Fitting a helical minibinder to the TFIIB zinc-binding target

This site on the TFIIB zinc-binding target posed a problem of mixed chemistry: a long, mostly helical surface of aliphatic and aromatic side chains, interspersed with lysines and asparagines. A binder had to cover the oily parts without stranding polar groups away from water. All structures and binding outcomes here were computed, not measured.

Target sequence: MSDIRLVNVVPIVNGWNDAAKKNLEEAKTLMASGNHLDYNKGVVKESVAKLVSGFADDLMKAPAVDPESRRPVSHWVLQRSVAYCERCRKGYRITNGGANVLTFSYCPNCGAKMEDNNA

Starting binder, 74 residues: STDDEAKEVAEFIAGLLKAIKKEAEPLRKQLEEVKKVAEENPDDDETEWIEVLEEFIKALEKMIKQLEEILEEI

The binder laid two helices across the site. Each candidate was made by mutating the incumbent, the best binder so far, and was compared with it.

Candidate 1 was Leu53→Tyr, in the second helix, where the leucine had no lasting contact with the target. With this mutation, the binder was predicted to bind more tightly. The tyrosine made no lasting contact either, so the contacts did not explain the gain. Tyr53 was carried forward.

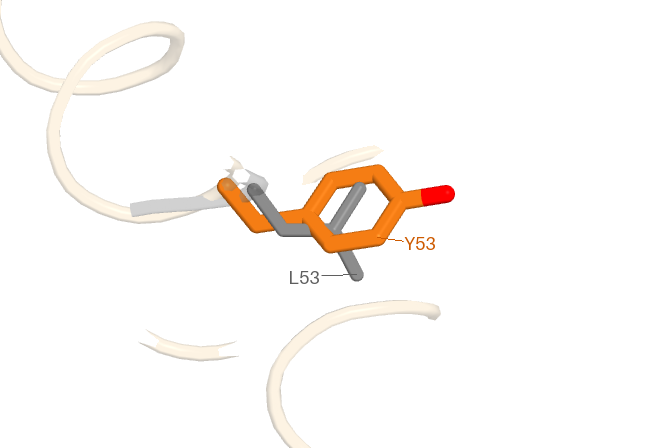
Leu53→Tyr, with the old side chain gray and the new one orange; target residues, blue in close-ups, were too distant to draw here. Each close-up shows one of several predicted models, with close polar atoms joined by dashes; the text goes by what most predictions agree on, which may be fewer bonds.

Candidate 2, Ile20→Trp, replaced a first-helix residue resting against target Phe55. The variant's predicted affinity sank far below the incumbent's. No reliable bound arrangement emerged, possibly because the indole was too bulky for the space isoleucine had filled. Ile20 stayed.

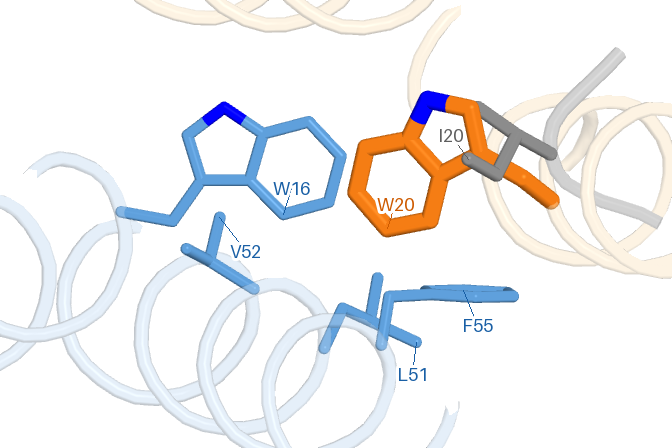
Ile20→Trp with target Trp16, Leu51, Val52 and Phe55.

Candidate 3 was Leu67→Val, at a second-helix position touching target Trp16 and Leu59. The model said binding strength was about unchanged. Valine kept target Trp16 but lost Leu59, which binder Ile70 picked up, perhaps compensating for the shorter side chain. The incumbent was retained.

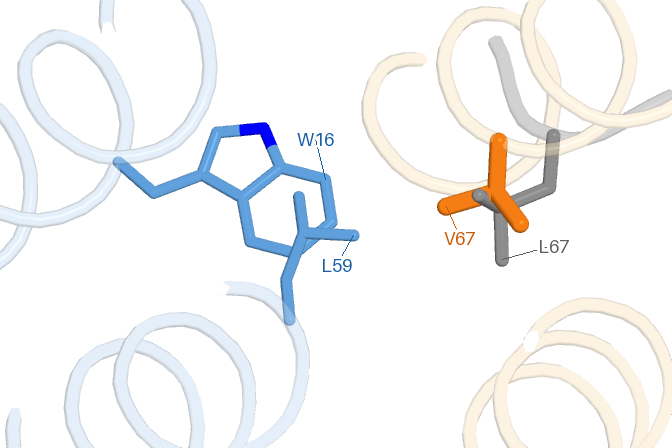
Leu67→Val beside target Trp16 and Leu59.

Candidate 4, Leu60→Phe, changed a second-helix leucine that only grazed target Leu51. Under this mutation, the interface was expected to become stronger. The ring lay against target Leu51, Val52 and Phe55, probably filling a hydrophobic space that leucine had left open. Other contacts shifted: binder Ile20 gained target Trp16, for example, while binder Phe56 traded target Leu51 for Val44. This became the incumbent.

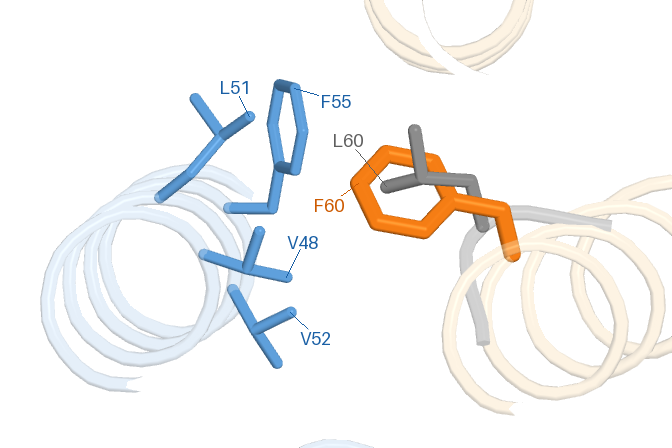
Leu60→Phe among target Val48, Leu51, Val52 and Phe55.

Candidate 5 was Asp45→Trp, in the binder's connecting loop, where aspartate just brushed target Leu37. For this mutation, the prediction was looser binding. Tryptophan did settle against that leucine, so the contacts did not account for the loss. Aspartate may simply have suited the loop better, and it was kept.

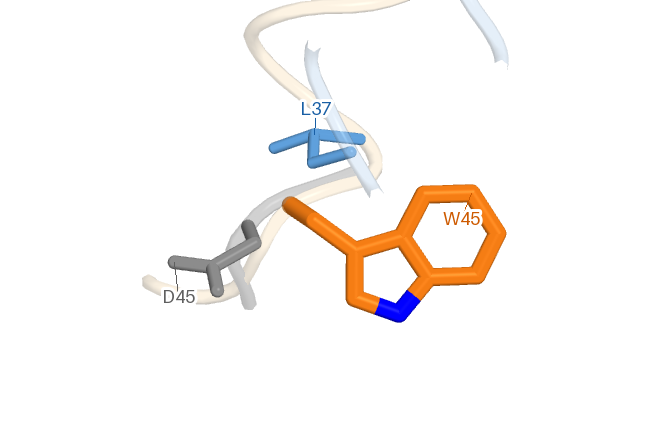
Asp45→Trp next to target Leu37.

Candidate 6, Ile74→Val, shortened the binder's C-terminal side chain, which had no consistent partner on the target. The variant's computed affinity stayed about level with the incumbent's. Valine made only glancing contact with target Val7, probably too peripheral to matter, and was not adopted.

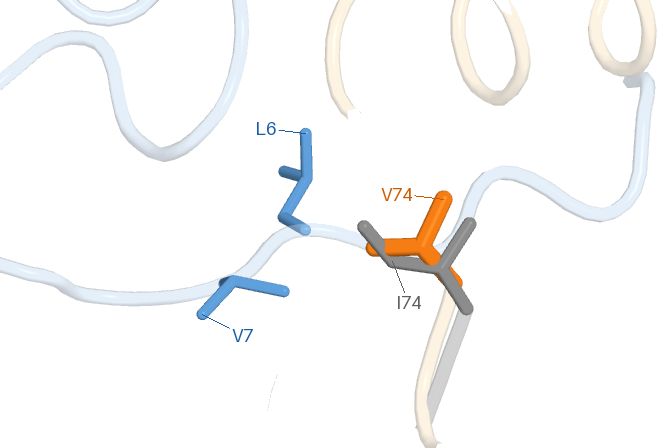
Ile74→Val near target Leu6 and Val7.

Candidate 7 was Gln66→Ala. This second-helix glutamine leaned on target Ile12 and hydrogen-bonded to target Trp16. According to the model, the mutation greatly weakened the interface. Alanine lost the hydrogen bond and scarcely reached the isoleucine, while binder Glu23 and Phe60 let go of target Leu51. Glutamine's reach and its amide, a natural partner for an indole NH, probably helped seat the helix. Gln66 remained.

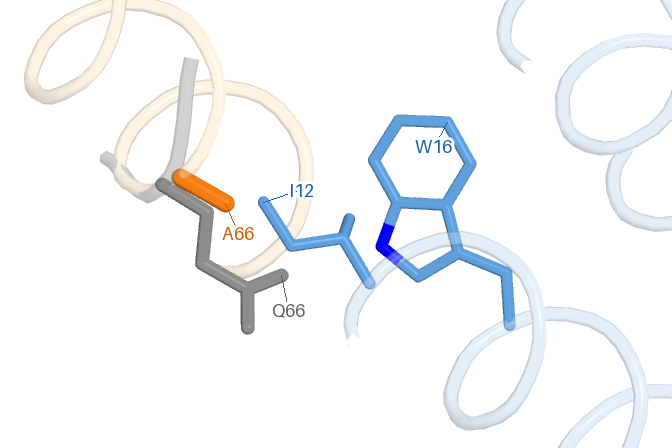
Gln66→Ala with target Ile12 and Trp16.

Candidate 8 combined Ile20→Pro + Asp45→Glu + Met63→Arg. The isoleucine had touched target Trp16 and Phe55, the aspartate had skimmed target Leu37, and the second-helix methionine had met target Trp16, Val52 and Phe55. Under these mutations, the predicted interface became far weaker. The binder could not be placed with confidence. A proline within a helix and a charge in an oily patch were both plausible causes, but neither was isolated. Nothing was carried forward.

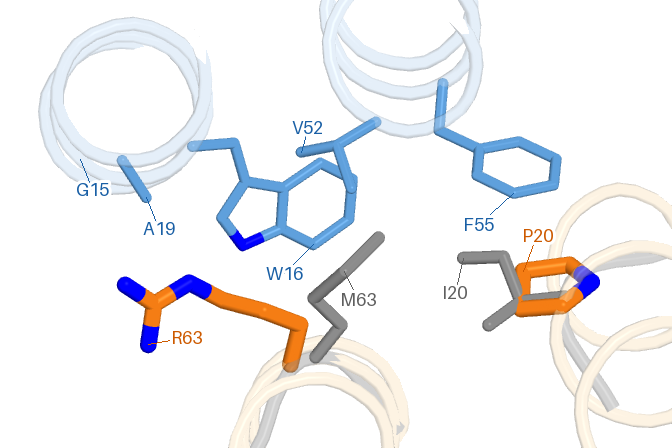
Met63→Arg and Ile20→Pro, laid onto the earlier design's pose, with target Trp16, Ala19, Val52 and Phe55.

Candidate 9, Leu67→Ile, returned to the leucine lying against target Trp16 and Leu59. With this change, the binder was predicted to bind much like the incumbent. Isoleucine kept both partners, suggesting, as valine had, that the position tolerated different aliphatic shapes. Binder Leu67 stayed.

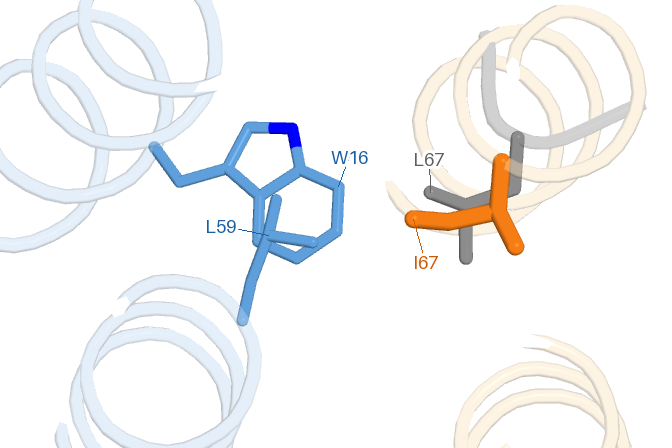
Leu67→Ile beside target Trp16 and Leu59.

Candidate 10 was Glu5→Arg + Phe12→Ala + Met63→Ile. In the first helix, the glutamate had touched target Val65, and the phenylalanine target Asp58, Lys61, Ala62 and Pro63; the methionine had met target Trp16, Val52 and Phe55. The variant's predicted affinity fell far below the incumbent's, and its position on the target was uncertain. Removing the ring or replacing flexible methionine with a branched residue could each have contributed. The incumbent stood.

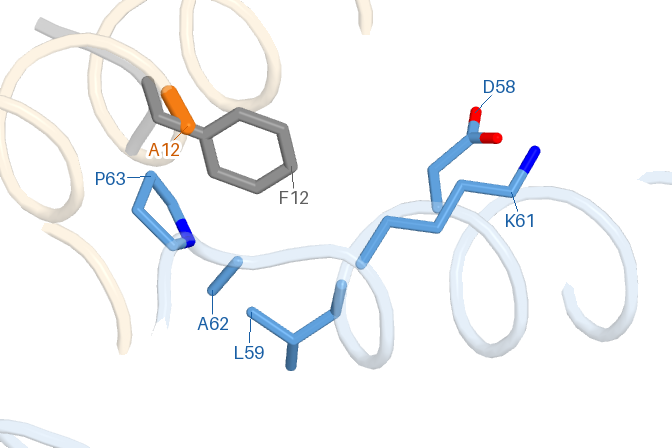
Phe12→Ala, laid onto the earlier design's pose, with target Asp58, Lys61, Ala62 and Pro63.

Candidate 11, Met63→Gly, removed the side chain lodged among target Trp16, Val52 and Phe55. The model said this weakened the interface severely. Glycine retained only a faint contact with the tryptophan. Here position 63 was changed alone, and the loss probably reflected an emptied hydrophobic patch, although glycine also destabilizes helices. Met63 was kept.

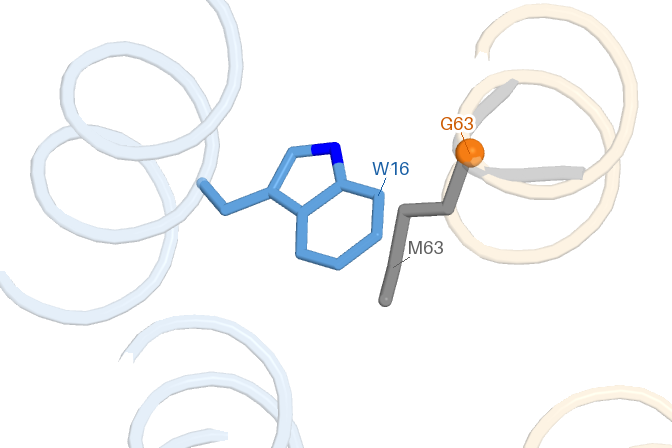
Met63→Gly near target Trp16, with the old binder laid onto the new pose.

Candidate 12 was Val9→Tyr + Glu23→Trp + Glu48→Trp. On the first helix, Val9 had touched target Pro63, and Glu23 target Leu51 and Phe55; on the second, Glu48 had formed a salt bridge with target Lys41. Under this set, the interface was expected to become much weaker. Binder Tyr9 reached target Leu6, Ala62 and Pro63 and hydrogen-bonded to the backbone of target Val7. Binder Trp23 kept the old partners, while Trp48 lay on target Leu37, Asn40 and Lys41, all of which binder Trp49 lost. That displacement and the missing salt bridge may have outweighed the additions. The set was dropped.

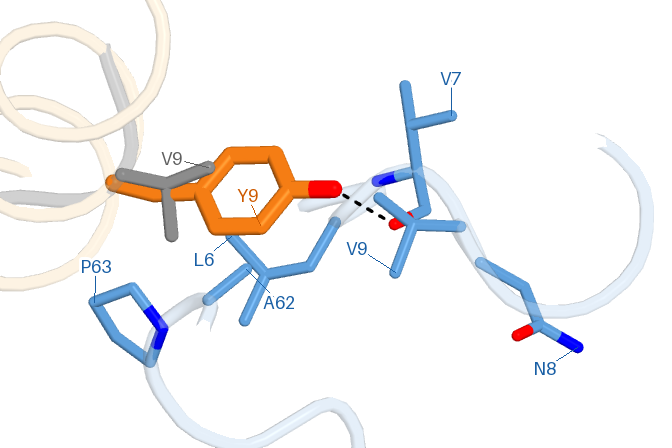
Val9→Tyr with target Leu6, Val7, Ala62 and Pro63, the old binder laid onto the new pose.

Candidate 13 joined Glu48→Thr + Met63→Ser + Ile70→Phe along the second helix. The glutamate had paired with target Lys41, the methionine had met target Trp16, Val52 and Phe55, and the isoleucine had covered target Val7 and Ile12. For this combination, far looser binding was predicted, with no trustworthy bound geometry. Losing methionine was a likely contributor, given the glycine result, but the effects could not be separated. None was adopted.

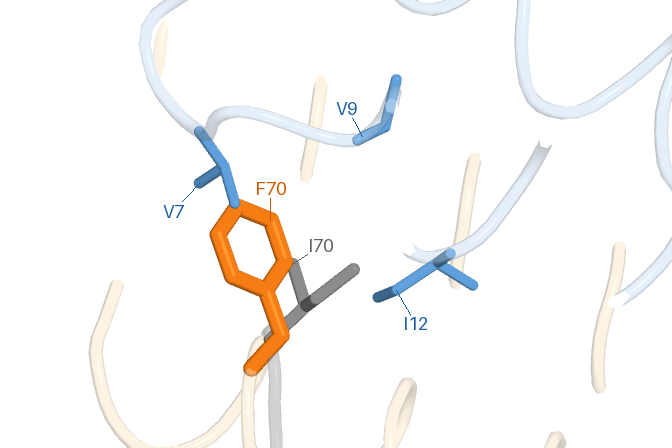
Ile70→Phe, laid onto the earlier design's pose, with target Val7, Val9 and Ile12.

Candidate 14, Trp49→Met, replaced a second-helix indole spanning target Leu37, Asn40, Lys41 and Val44. The variant's computed affinity rose above the incumbent's. Methionine held the same partners, while binder Glu48 gained target Leu37, and binder Val52 and Tyr53 reached target Val44. The slimmer, flexible chain probably let its neighbors settle closer. Met49 was carried forward.

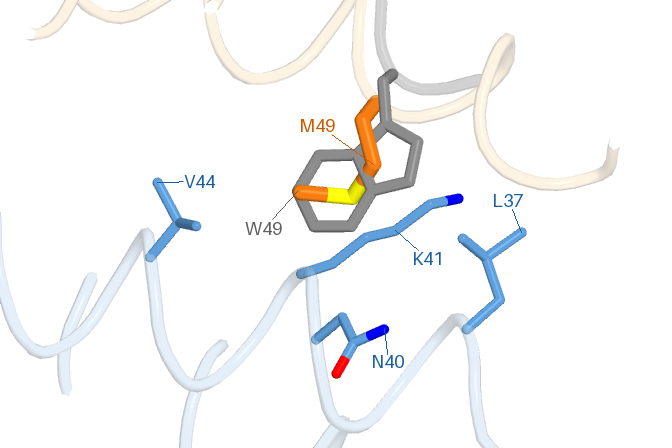
Trp49→Met among target Leu37, Asn40, Lys41 and Val44.

Candidate 15 was Glu8→Asp + Glu48→Arg + Glu73→Val. First-helix Glu8 had touched target Pro63; second-helix Glu48 had touched target Leu37 and paired with Lys41; and binder Glu73 had met target Val7. In the model, the mutations weakened the interface greatly. The packing partners persisted, but the salt bridge vanished. Placing arginine near the target lysine was the likeliest cause, though it was not tested alone. The glutamates stayed.

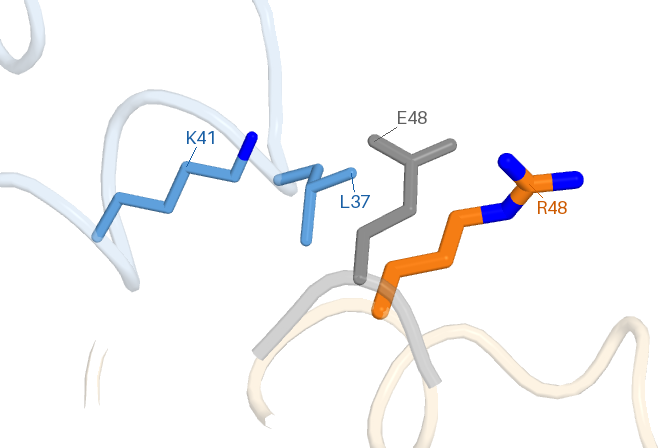
Glu48→Arg beside target Leu37 and Lys41.

Candidate 16 was Ile20→Phe + Met49→Ile + Phe56→Tyr. The isoleucine had touched target Trp16 and Phe55; the methionine target Leu37, Asn40, Lys41 and Val44; and the second-helix phenylalanine target Asn23, Val44, Lys45 and Val48. Under these changes, the modelled interface became far weaker. Binder Tyr56 hydrogen-bonded to target Asn23 and Lys45, but it and binder Ile49 lost target Val44. Binder Phe20 missed target Trp16, and binder Phe60 and Met63 lost target Phe55. The new hydrogen bonds apparently could not repay the disturbed packing, and the incumbent remained.

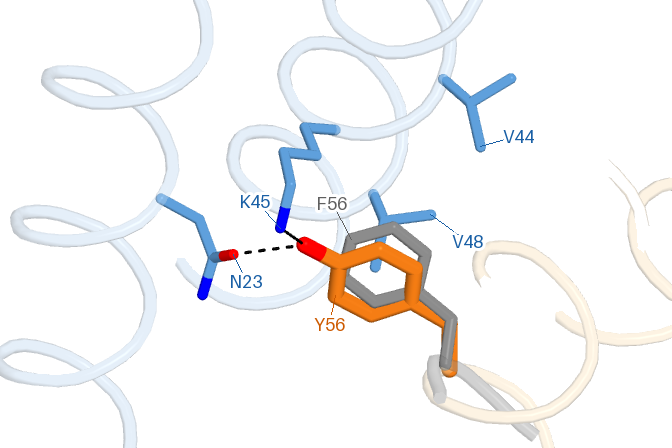
Phe56→Tyr with target Asn23, Val44, Lys45 and Val48.

Candidate 17 was Phe12→Tyr + Val52→Leu + Ala59→Leu. The phenylalanine had rested on target Asp58, Lys61, Ala62 and Pro63. In the second helix, the valine had touched target Lys41 and Val44, while the alanine had no regular partner. With these mutations, the binder was predicted to bind more tightly. Tyr12 kept the ring's contacts and added a hydrogen bond to the backbone of target Asp58. Binder Leu52 extended to target Lys45, and binder Leu59 grazed target Ala19 and Val52. Among other shifts, binder Glu55 lost its salt bridge to target Lys45. The added bond and fuller packing may both have helped, and all three mutations entered the incumbent.

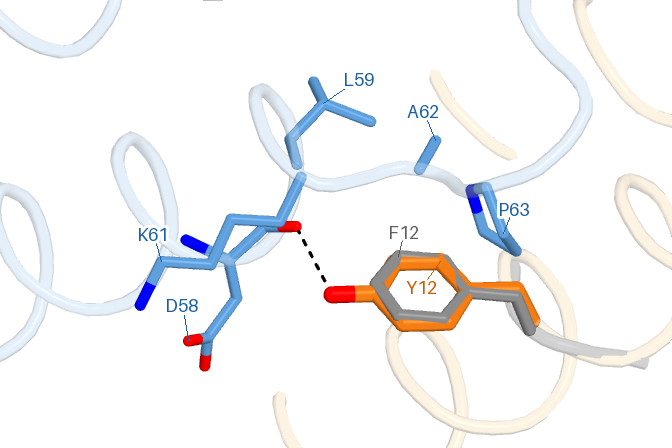
Phe12→Tyr with target Asp58, Lys61, Ala62 and Pro63.

Candidate 18, Leu16→Ile, altered a first-helix residue touching target Phe55, Asp58 and Leu59. The variant's predicted affinity stayed roughly level with the incumbent's. Isoleucine lost target Phe55, perhaps at little cost because other binder residues also covered that ring. Leu16 was retained.

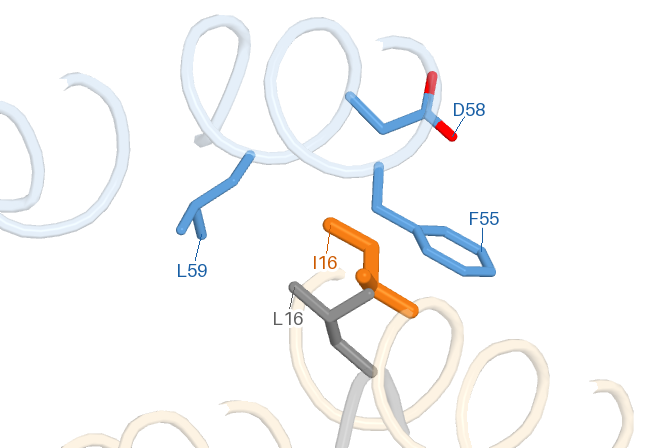
Leu16→Ile beside target Phe55, Asp58 and Leu59.

The best design overall was candidate 17, carrying Phe12→Tyr + Trp49→Met + Val52→Leu + Leu53→Tyr + Ala59→Leu + Leu60→Phe. It was predicted to bind far better than the start, with a confidently modelled interface.

Final binder: STDDEAKEVAEYIAGLLKAIKKEAEPLRKQLEEVKKVAEENPDDDETEMIELYEEFIKLFEKMIKQLEEILEEI

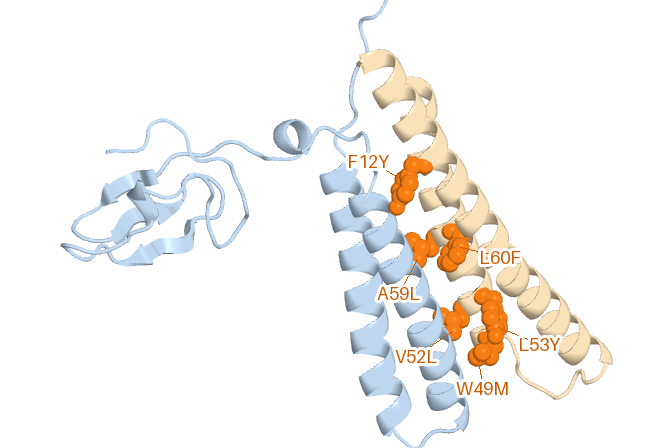
The whole final complex, with the target pale blue, the binder pale orange and side chains that differ from the start as orange spheres.

The predictions favored a fitted hydrophobic center over target Trp16, Leu51, Val52 and Phe55, supplied by the binder's long, flexible Met63, aromatic Phe60 and compact Ile20, with binder Gln66 hydrogen-bonding to the tryptophan. At one end, they preferred methionine to tryptophan at binder position 49, and the best design kept Phe56 for packing and acidic Glu48 opposite target Lys41. At the other, it held an aromatic ring at binder position 12, though these three positions were changed only in combinations. Binder Tyr53 helped for unclear reasons, and positions 16, 67 and 74 tolerated conservative aliphatic swaps.

The predictions disfavored stripping the side chains at binder positions 63 or 66, tryptophan at 20 or 45, and every combination that removed Glu48. Added bulk and hydrogen bonds appeared to pay only when the central packing survived.